Nanobody variants against a bacterial nucleotidyltransferase family protein

The starting design was a 121-residue nanobody (VHH), modelled with all three CDRs and part of its framework against a loop-rich surface of a nucleotidyltransferase family protein from Bacteria candidate phyla. All structures and effects described here were predictions from a structural model, plausible but not verified by measurement.

Target sequence: MARHGALVKQGYNRAVARAVRGTPLDQLRRDQLHARDITAVLESLRQRLADEGIAFALIGALALRHYGYVRHTEDIDILTTPEGLERIHARLVGRGFATRGPGLRRSLRETEHQVDIDIVTAGEHAGSPQSPVEYPPPESGAFVDVGGWRLPTLQALVEFKIASGVWGHRVRDLADVQSLIRANGLSEAFAERLAPALRERFLELLRESRLERALE

Starting design: QWQLVESGGGLVQAGGSLRLSCTASGFTFTIRSMGWYRQTAGNEREWVAWISSSGRTHYADSVKGRFTISRDNAKNTVYLQMNSLKPEDTAVYYCAAFSYDPRSISTRLYWGQGTPVTVSS

Computed backbone of the complex, before any changes:
Amino acid sequence: MARHGALVKQGYNRAVARAVRGTPLDQLRRDQLHARDITAVLESLRQRLADEGIAFALIGALALRHYGYVRHTEDIDILTTPEGLERIHARLVGRGFATRGPGLRRSLRETEHQVDIDIVTAGEHAGSPQSPVEYPPPESGAFVDVGGWRLPTLQALVEFKIASGVWGHRVRDLADVQSLIRANGLSEAFAERLAPALRERFLELLRESRLERALE
Amino acid sequence: QWQLVESGGGLVQAGGSLRLSCTASGFTFTIRSMGWYRQTAGNEREWVAWISSSGRTHYADSVKGRFTISRDNAKNTVYLQMNSLKPEDTAVYYCAAFSYDPRSISTRLYWGQGTPVTVSS
């Protein structure tokens, strides 16, 4: 199906240039429309996964919101089991969801709203195979029920983000940890709740968070 | 070929203890997380416990404080120590290995054949 908004090449370029330089109201409208699409896809996804008996948890930027840190996101990040991923492919792909390329079993797109869905599975090492952090099952105590959603505990979320940031070289994930520290008032005592391999890096991020505040 | 063989199940009175073992072969055990699941007749398998390759553990609420998962990488074996057993712990217990390869197009759980546990009142 052709994407909505395909344009004549020259007319498209002028329209895009104008939109980029548009008013703050134009930008707000685009953000609001995308947020509605993510919400609609989330609700549909939850129902579809529940109907198929597929356990899952929300992770990534959507989980940050629960802990008082809101940032823009264009995709949905979920954790499921290896069997859950196989069932998603058997029951959902081709029925409202598509892979985003050949062999991309963990990268889907919801086709009506064009919302991307990234999937990790239990047993996967966060960030890279060398990471000391493996994602636990979504049914485990690393996750909690919040308003009909499984979300990571603050401890688990911090561990996932440090592991992804260090072993996956994702600077945004380390910045997310600093934001979680500020939003939740985390201190040195919190480090004792983390896996030993992550404690030094957490304390480093904590000190950096405090230095930034002191210089402001 | 991945193989998982459970042992140690049996009949035990309520309040008693059992230790389940699961010996793995056909894959690199030391880099894999492992789990225990259980199943009663007519129901789907229920997750019980999980252990990461580095030894981090998680438990279902129903067994927390009573069950302990551990691993011995030298023996390619994961254990489930079950204490203070209750009749509702009666089930077939399955060992699971979590398969993941970032370059693979397939991920899955690998299962043993199960070991039955009966807890009598």

Numbering ran sequentially along each chain, without an antibody scheme. The binder's Trp47, Trp50 and His58 lay along the target loop from Glu134 to Ala142, its Ser33 and Ser53 hydrogen-bonded to Glu134, and its Arg56 formed a salt bridge with Glu159. CDR3 covered the neighbouring target surface around Pro82, Arg105 and Gly123. Each mutant was compared with the parent sequence, meaning the best design at that point.

Model output for Phe98Ser indicated severely impaired binding. This CDR3 phenylalanine had rested against the target's Pro82, Ala122 and Gly123, and with serine the binder could not be placed reliably. A small hydroxyl side chain probably left that nonpolar patch uncovered.

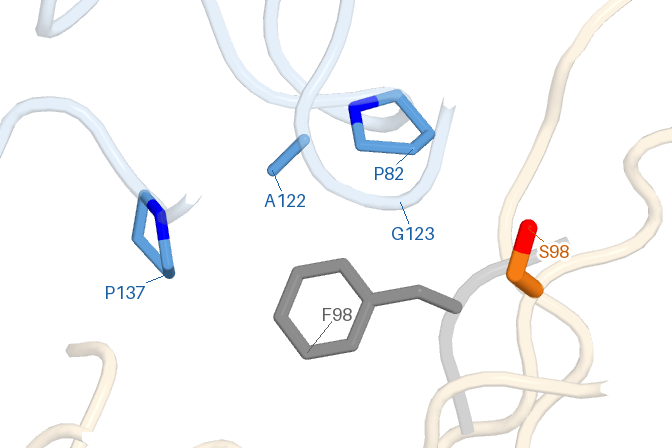
Phe98Ser, with the old side chain in gray, the new one in orange, and target residues including Pro82, Ala122 and Gly123 in blue. Dashes in these pictures mark polar contacts in a single prediction; the text follows the consensus of the predictions, so the two can differ.

Ser52Arg left the binder's predicted hold on the target much looser. The CDR2 serine had sat against the target's Glu134, and the mutant had no dependable binding position. Although arginine can pair with glutamate, its bulk may not have fitted here.

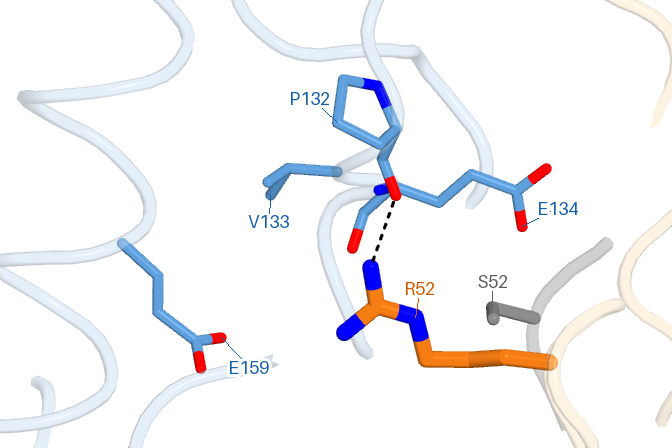
Ser52Arg beside the target's Pro132, Val133, Glu134 and Glu159.

In our computational screen, Tyr100Asp was predicted to weaken binding greatly. The CDR3 tyrosine had contacted the target's Arg106 and Glu124, whereas aspartate gave no convincing complex. A short acidic side chain would offer less surface and might be repelled by Glu124.

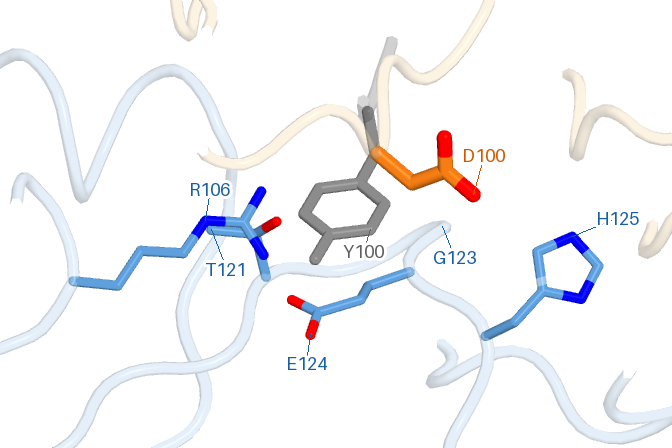
Tyr100Asp with target residues including Arg106, Glu124 and His125.

For Phe98Glu, the model reported heavily impaired binding. The ring that covered the target's Pro82, Ala122 and Gly123 was gone, and the binder's placement became uncertain. Glutamate is longer than serine, but burying its charge there was probably costly.

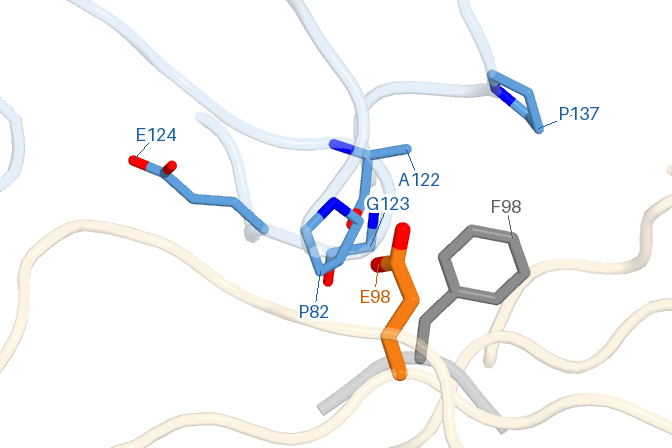
Phe98Glu laid onto the earlier design's pose, near the target's Pro82, Ala122 and Gly123.

Ser33Thr made the modelled hold far looser. The CDR1 serine had made a backbone hydrogen bond with the target's Glu134, and no reliable arrangement emerged with threonine. Threonine could in principle keep that bond, so crowding by its extra methyl group was a possible cause.

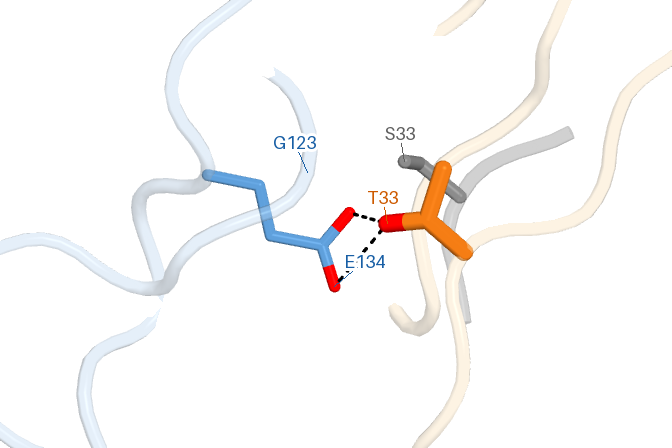
Ser33Thr beside the target's Gly123 and Glu134.

Phe98Trp was predicted to leave binding about unchanged. Tryptophan covered the target's Pro82, Ala122 and Gly123 as phenylalanine had, and the binder's Ser33 gained a hydrogen bond to Glu134. Taken with the serine and glutamate results, this suggested a need for an aromatic ring. The parent sequence kept Phe98.

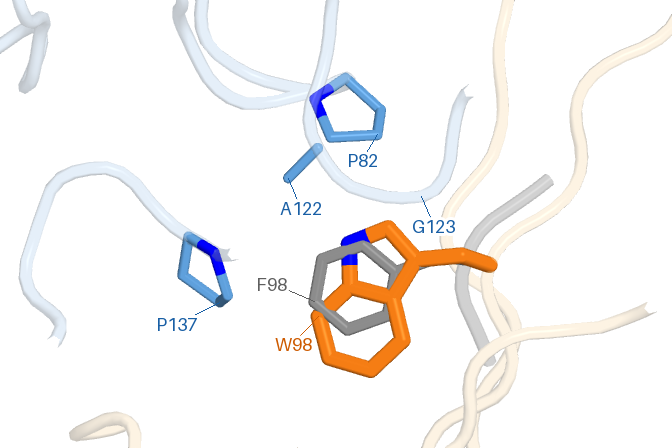
Phe98Trp with the target's Pro82, Ala122, Gly123 and Pro137.

Model output for Ile105Gly showed improved binding. The CDR3 isoleucine had lain against the target's Gly103 and Arg105, with a backbone hydrogen bond to the latter, while glycine only grazed Arg106. The binder's Arg56 also lost contact with the target's Ala195. These losses did not explain the gain, though glycine may have let the loop settle more comfortably. The mutation was carried forward.

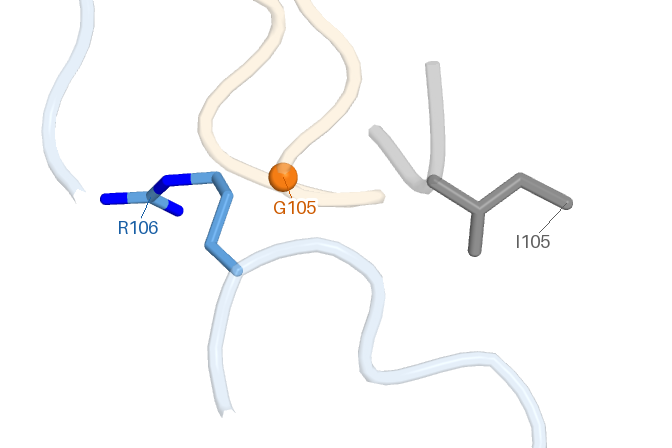
Ile105Gly near the target's Arg106, with the old binder laid onto the new pose.

With Ser33Gln, the computed hold was much looser than that of the new parent sequence. Serine's backbone had bonded to the target's Glu134, but the glutamine mutant could not be positioned with confidence. As with threonine, the site seemed to lack room for a larger residue.

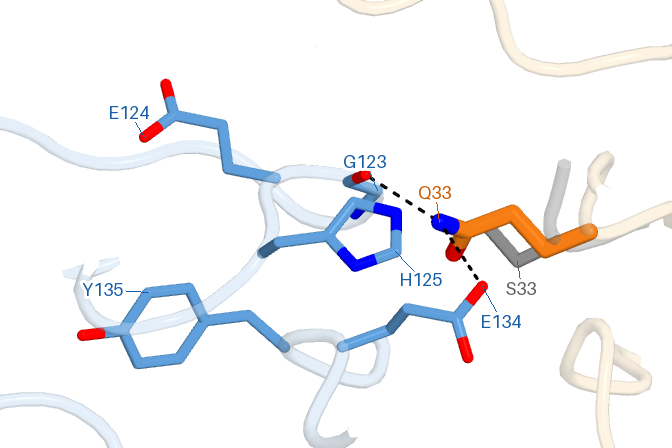
Ser33Gln with target residues including His125, Glu134 and Tyr135.

The screen predicted that Ser52Tyr would weaken binding sharply. Serine made only slight contact with the target's Glu134 in this parent sequence, yet tyrosine left the complex poorly defined. Together with the arginine result, this suggested that serine mattered mainly for its small size.

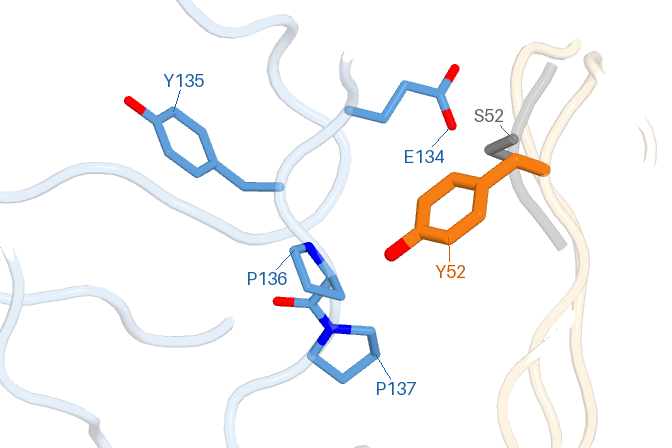
Ser52Tyr beside the target's Glu134, Tyr135, Pro136 and Pro137.

For His58Tyr, the model returned greatly improved binding. Tyrosine kept this CDR2 position's contacts with the target's Pro136, Ser140 and Ala142 and added Gly141. The larger ring probably covered the loop more fully, outweighing a lost salt bridge between the binder's Glu44 and the target's Arg87. Tyr58 joined the parent sequence.

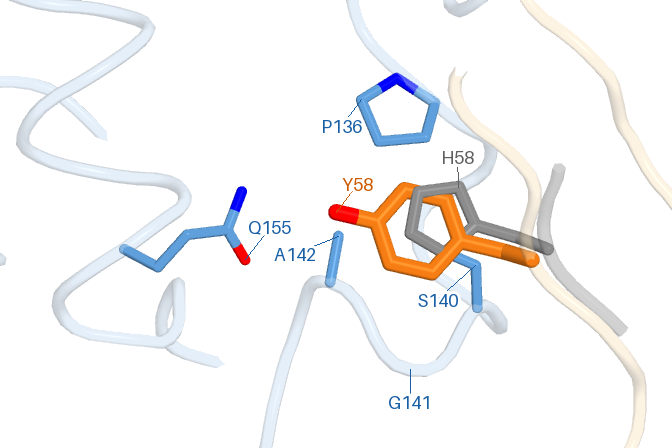
His58Tyr with target residues including Pro136, Ser140, Gly141 and Ala142.

Arg56His left the predicted hold far looser. The CDR2 arginine had paired with the target's Glu159 and hydrogen-bonded to the backbone of Arg193, whereas histidine merely brushed Gln155 and Glu159. Being shorter and mostly uncharged, it probably could not replace the salt bridge. A new contact between the binder's Trp111 and the target's Glu83 did not compensate.

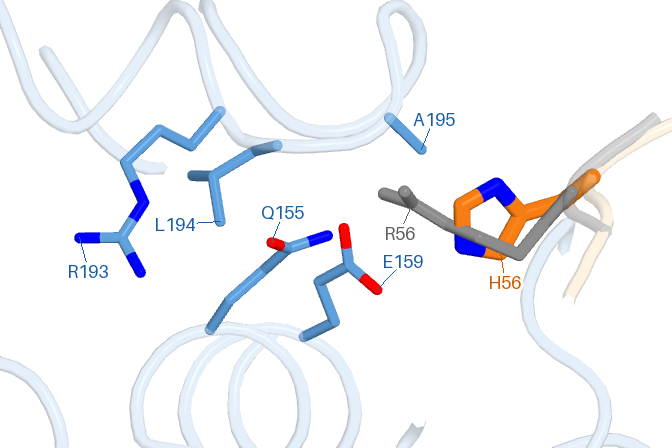
Arg56His with target residues including Gln155, Glu159 and Arg193.

In the screen, Tyr100Ile was predicted to strengthen binding. Isoleucine stayed against the target's Glu124 but gave up Arg106. The binder's Ser104 gained contact with Arg105 and a backbone hydrogen bond to Arg106, and its Ser106 also met Arg106, while its Thr107 stopped resting on Pro82 and Thr121. A compact nonpolar residue may have allowed CDR3 to rearrange without the charge penalty of aspartate. The mutation was kept.

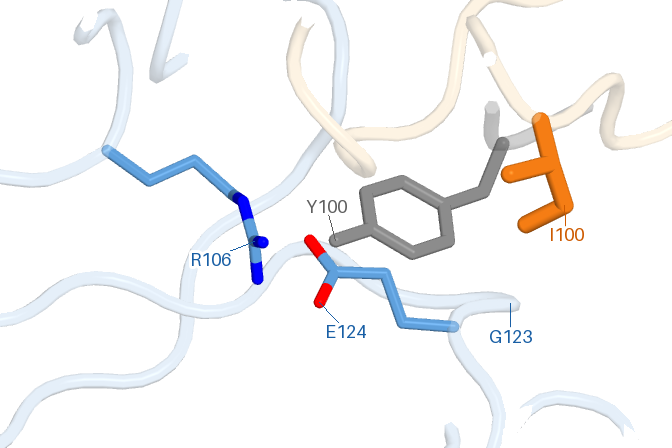
Tyr100Ile beside the target's Arg106, Gly123 and Glu124.

Model output for Ser106Trp pointed to severely impaired binding. The CDR3 serine had touched the target's Arg106, while tryptophan lay against Leu85 and Arg105. The binder's Ser104 lost its contacts with both target arginines, and its Thr107 lost a backbone hydrogen bond to Thr121. The bulky ring probably displaced its neighbours.

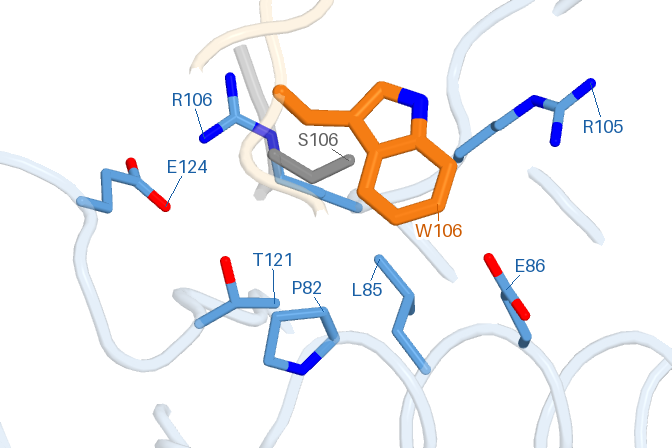
Ser106Trp with target residues including Leu85, Arg105, Arg106 and Thr121.

Trp50Glu loosened the modelled hold greatly. This CDR2 tryptophan had spanned the target's Glu134, Tyr135, Pro136 and Pro137, and no trustworthy complex was found without it. Glutamate removed a broad surface suited to proline rings and probably brought a like charge near Glu134.

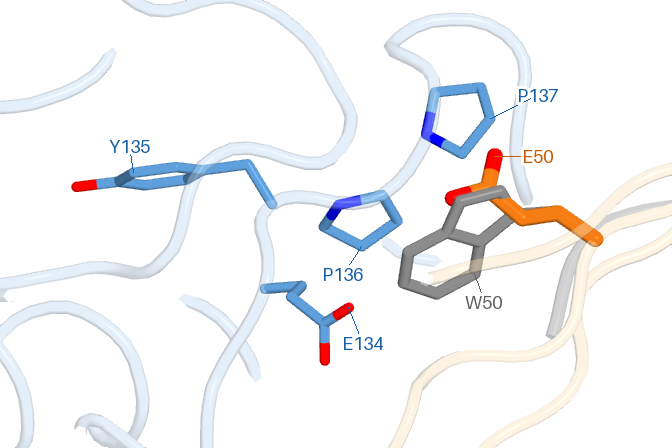
Trp50Glu laid onto the earlier design's pose, beside target residues Glu134 to Pro137.

Arg108Ser was predicted to leave binding essentially unchanged. The CDR3 arginine had formed a salt bridge with the target's Glu86 but also sat near its positively charged Arg105, so attraction and repulsion may have cancelled. Serine only skimmed Pro82, and the binder's Ile100 lost contact with Glu124. The mutation was not retained.

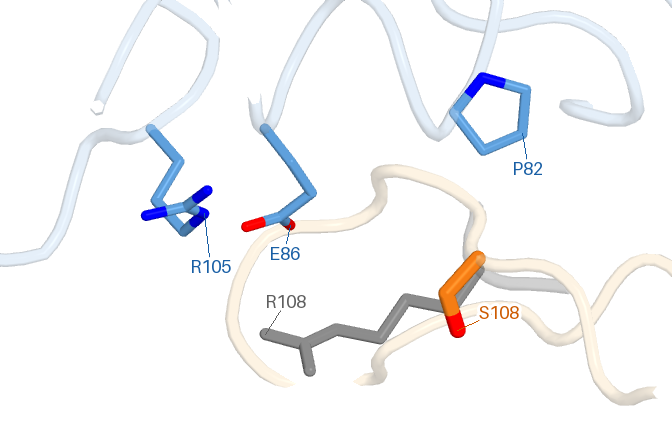
Arg108Ser with the target's Pro82, Glu86 and Arg105.

For Arg108Lys, the model gave roughly unaltered binding. Lysine kept the charge but had neither the salt bridge to the target's Glu86 nor the close approach to Arg105, and it scarcely reached Pro82. The binder's Arg56 gained a hydrogen bond to the target's Arg193 backbone. Position 108 appeared tolerant, and arginine stayed.

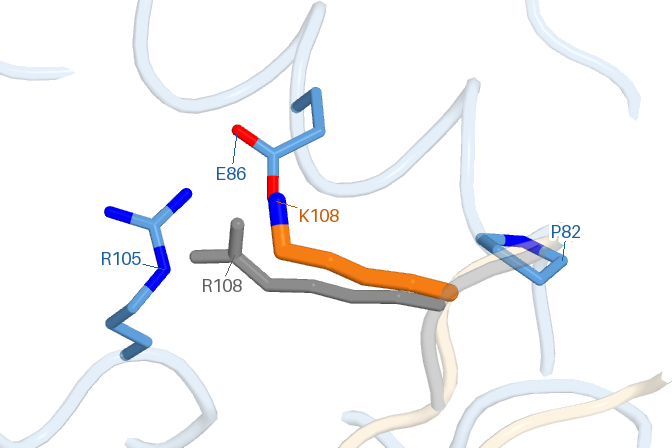
Arg108Lys with the target's Pro82, Glu86 and Arg105.

Thr107Ser left the predicted hold much looser. The CDR3 threonine had hydrogen-bonded to the target's Thr121 and the backbone of Ala122 while lying along Ala122, Gly123 and Glu124. Serine instead sat against Pro82 and Thr121, bonding to Thr121 and Glu124. Elsewhere, the binder's Ile31 and Ser33 lost backbone hydrogen bonds to His125 and Glu134, although Ser33 gained another bond to Glu134. Its Trp50 traded Glu134 for Ala122, and its Phe98 reached Glu124. Threonine's methyl group may therefore have helped keep the whole interface aligned.

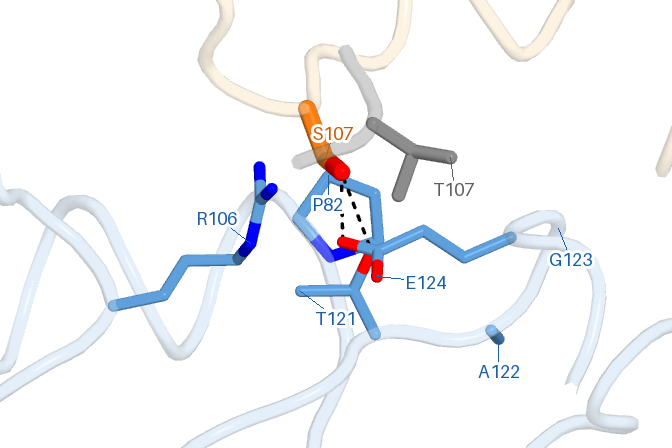
Thr107Ser with target residues including Pro82, Thr121, Ala122 and Glu124.

The best design overall was Ile105Gly + His58Tyr + Tyr100Ile. It was predicted to bind far better than the starting design, with a confidently modelled interface.

Final design: QWQLVESGGGLVQAGGSLRLSCTASGFTFTIRSMGWYRQTAGNEREWVAWISSSGRTYYADSVKGRFTISRDNAKNTVYLQMNSLKPEDTAVYYCAAFSIDPRSGSTRLYWGQGTPVTVSS

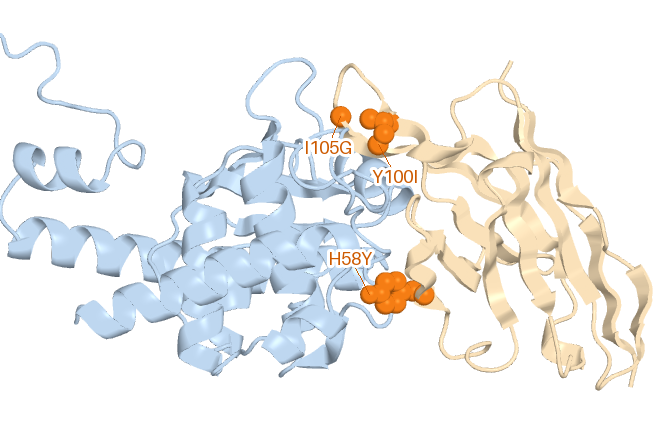
The whole final complex, with the target in pale blue, the binder in pale orange and side chains that differ from the start as orange spheres.

Overall, the predictions favored a binder with aromatic rings over the target's proline-containing surfaces: Trp50 and Tyr58 along the loop from Glu134 to Ala142, and phenylalanine or tryptophan at position 98 over Pro82, Ala122 and Gly123. The preferred polar anchors were the binder's Arg56, reaching the target's Glu159, and its Thr107, bonded to Thr121 and Ala122. Elsewhere in CDR3, isoleucine at 100 and glycine at 105 were favored, while 108 accepted arginine, lysine or serine. The predictions argued against enlarging the binder's serines at 33, 52 and 106, placing acidic residues at 50, 98 or 100, and shortening the side chains at 56, 98 or 107.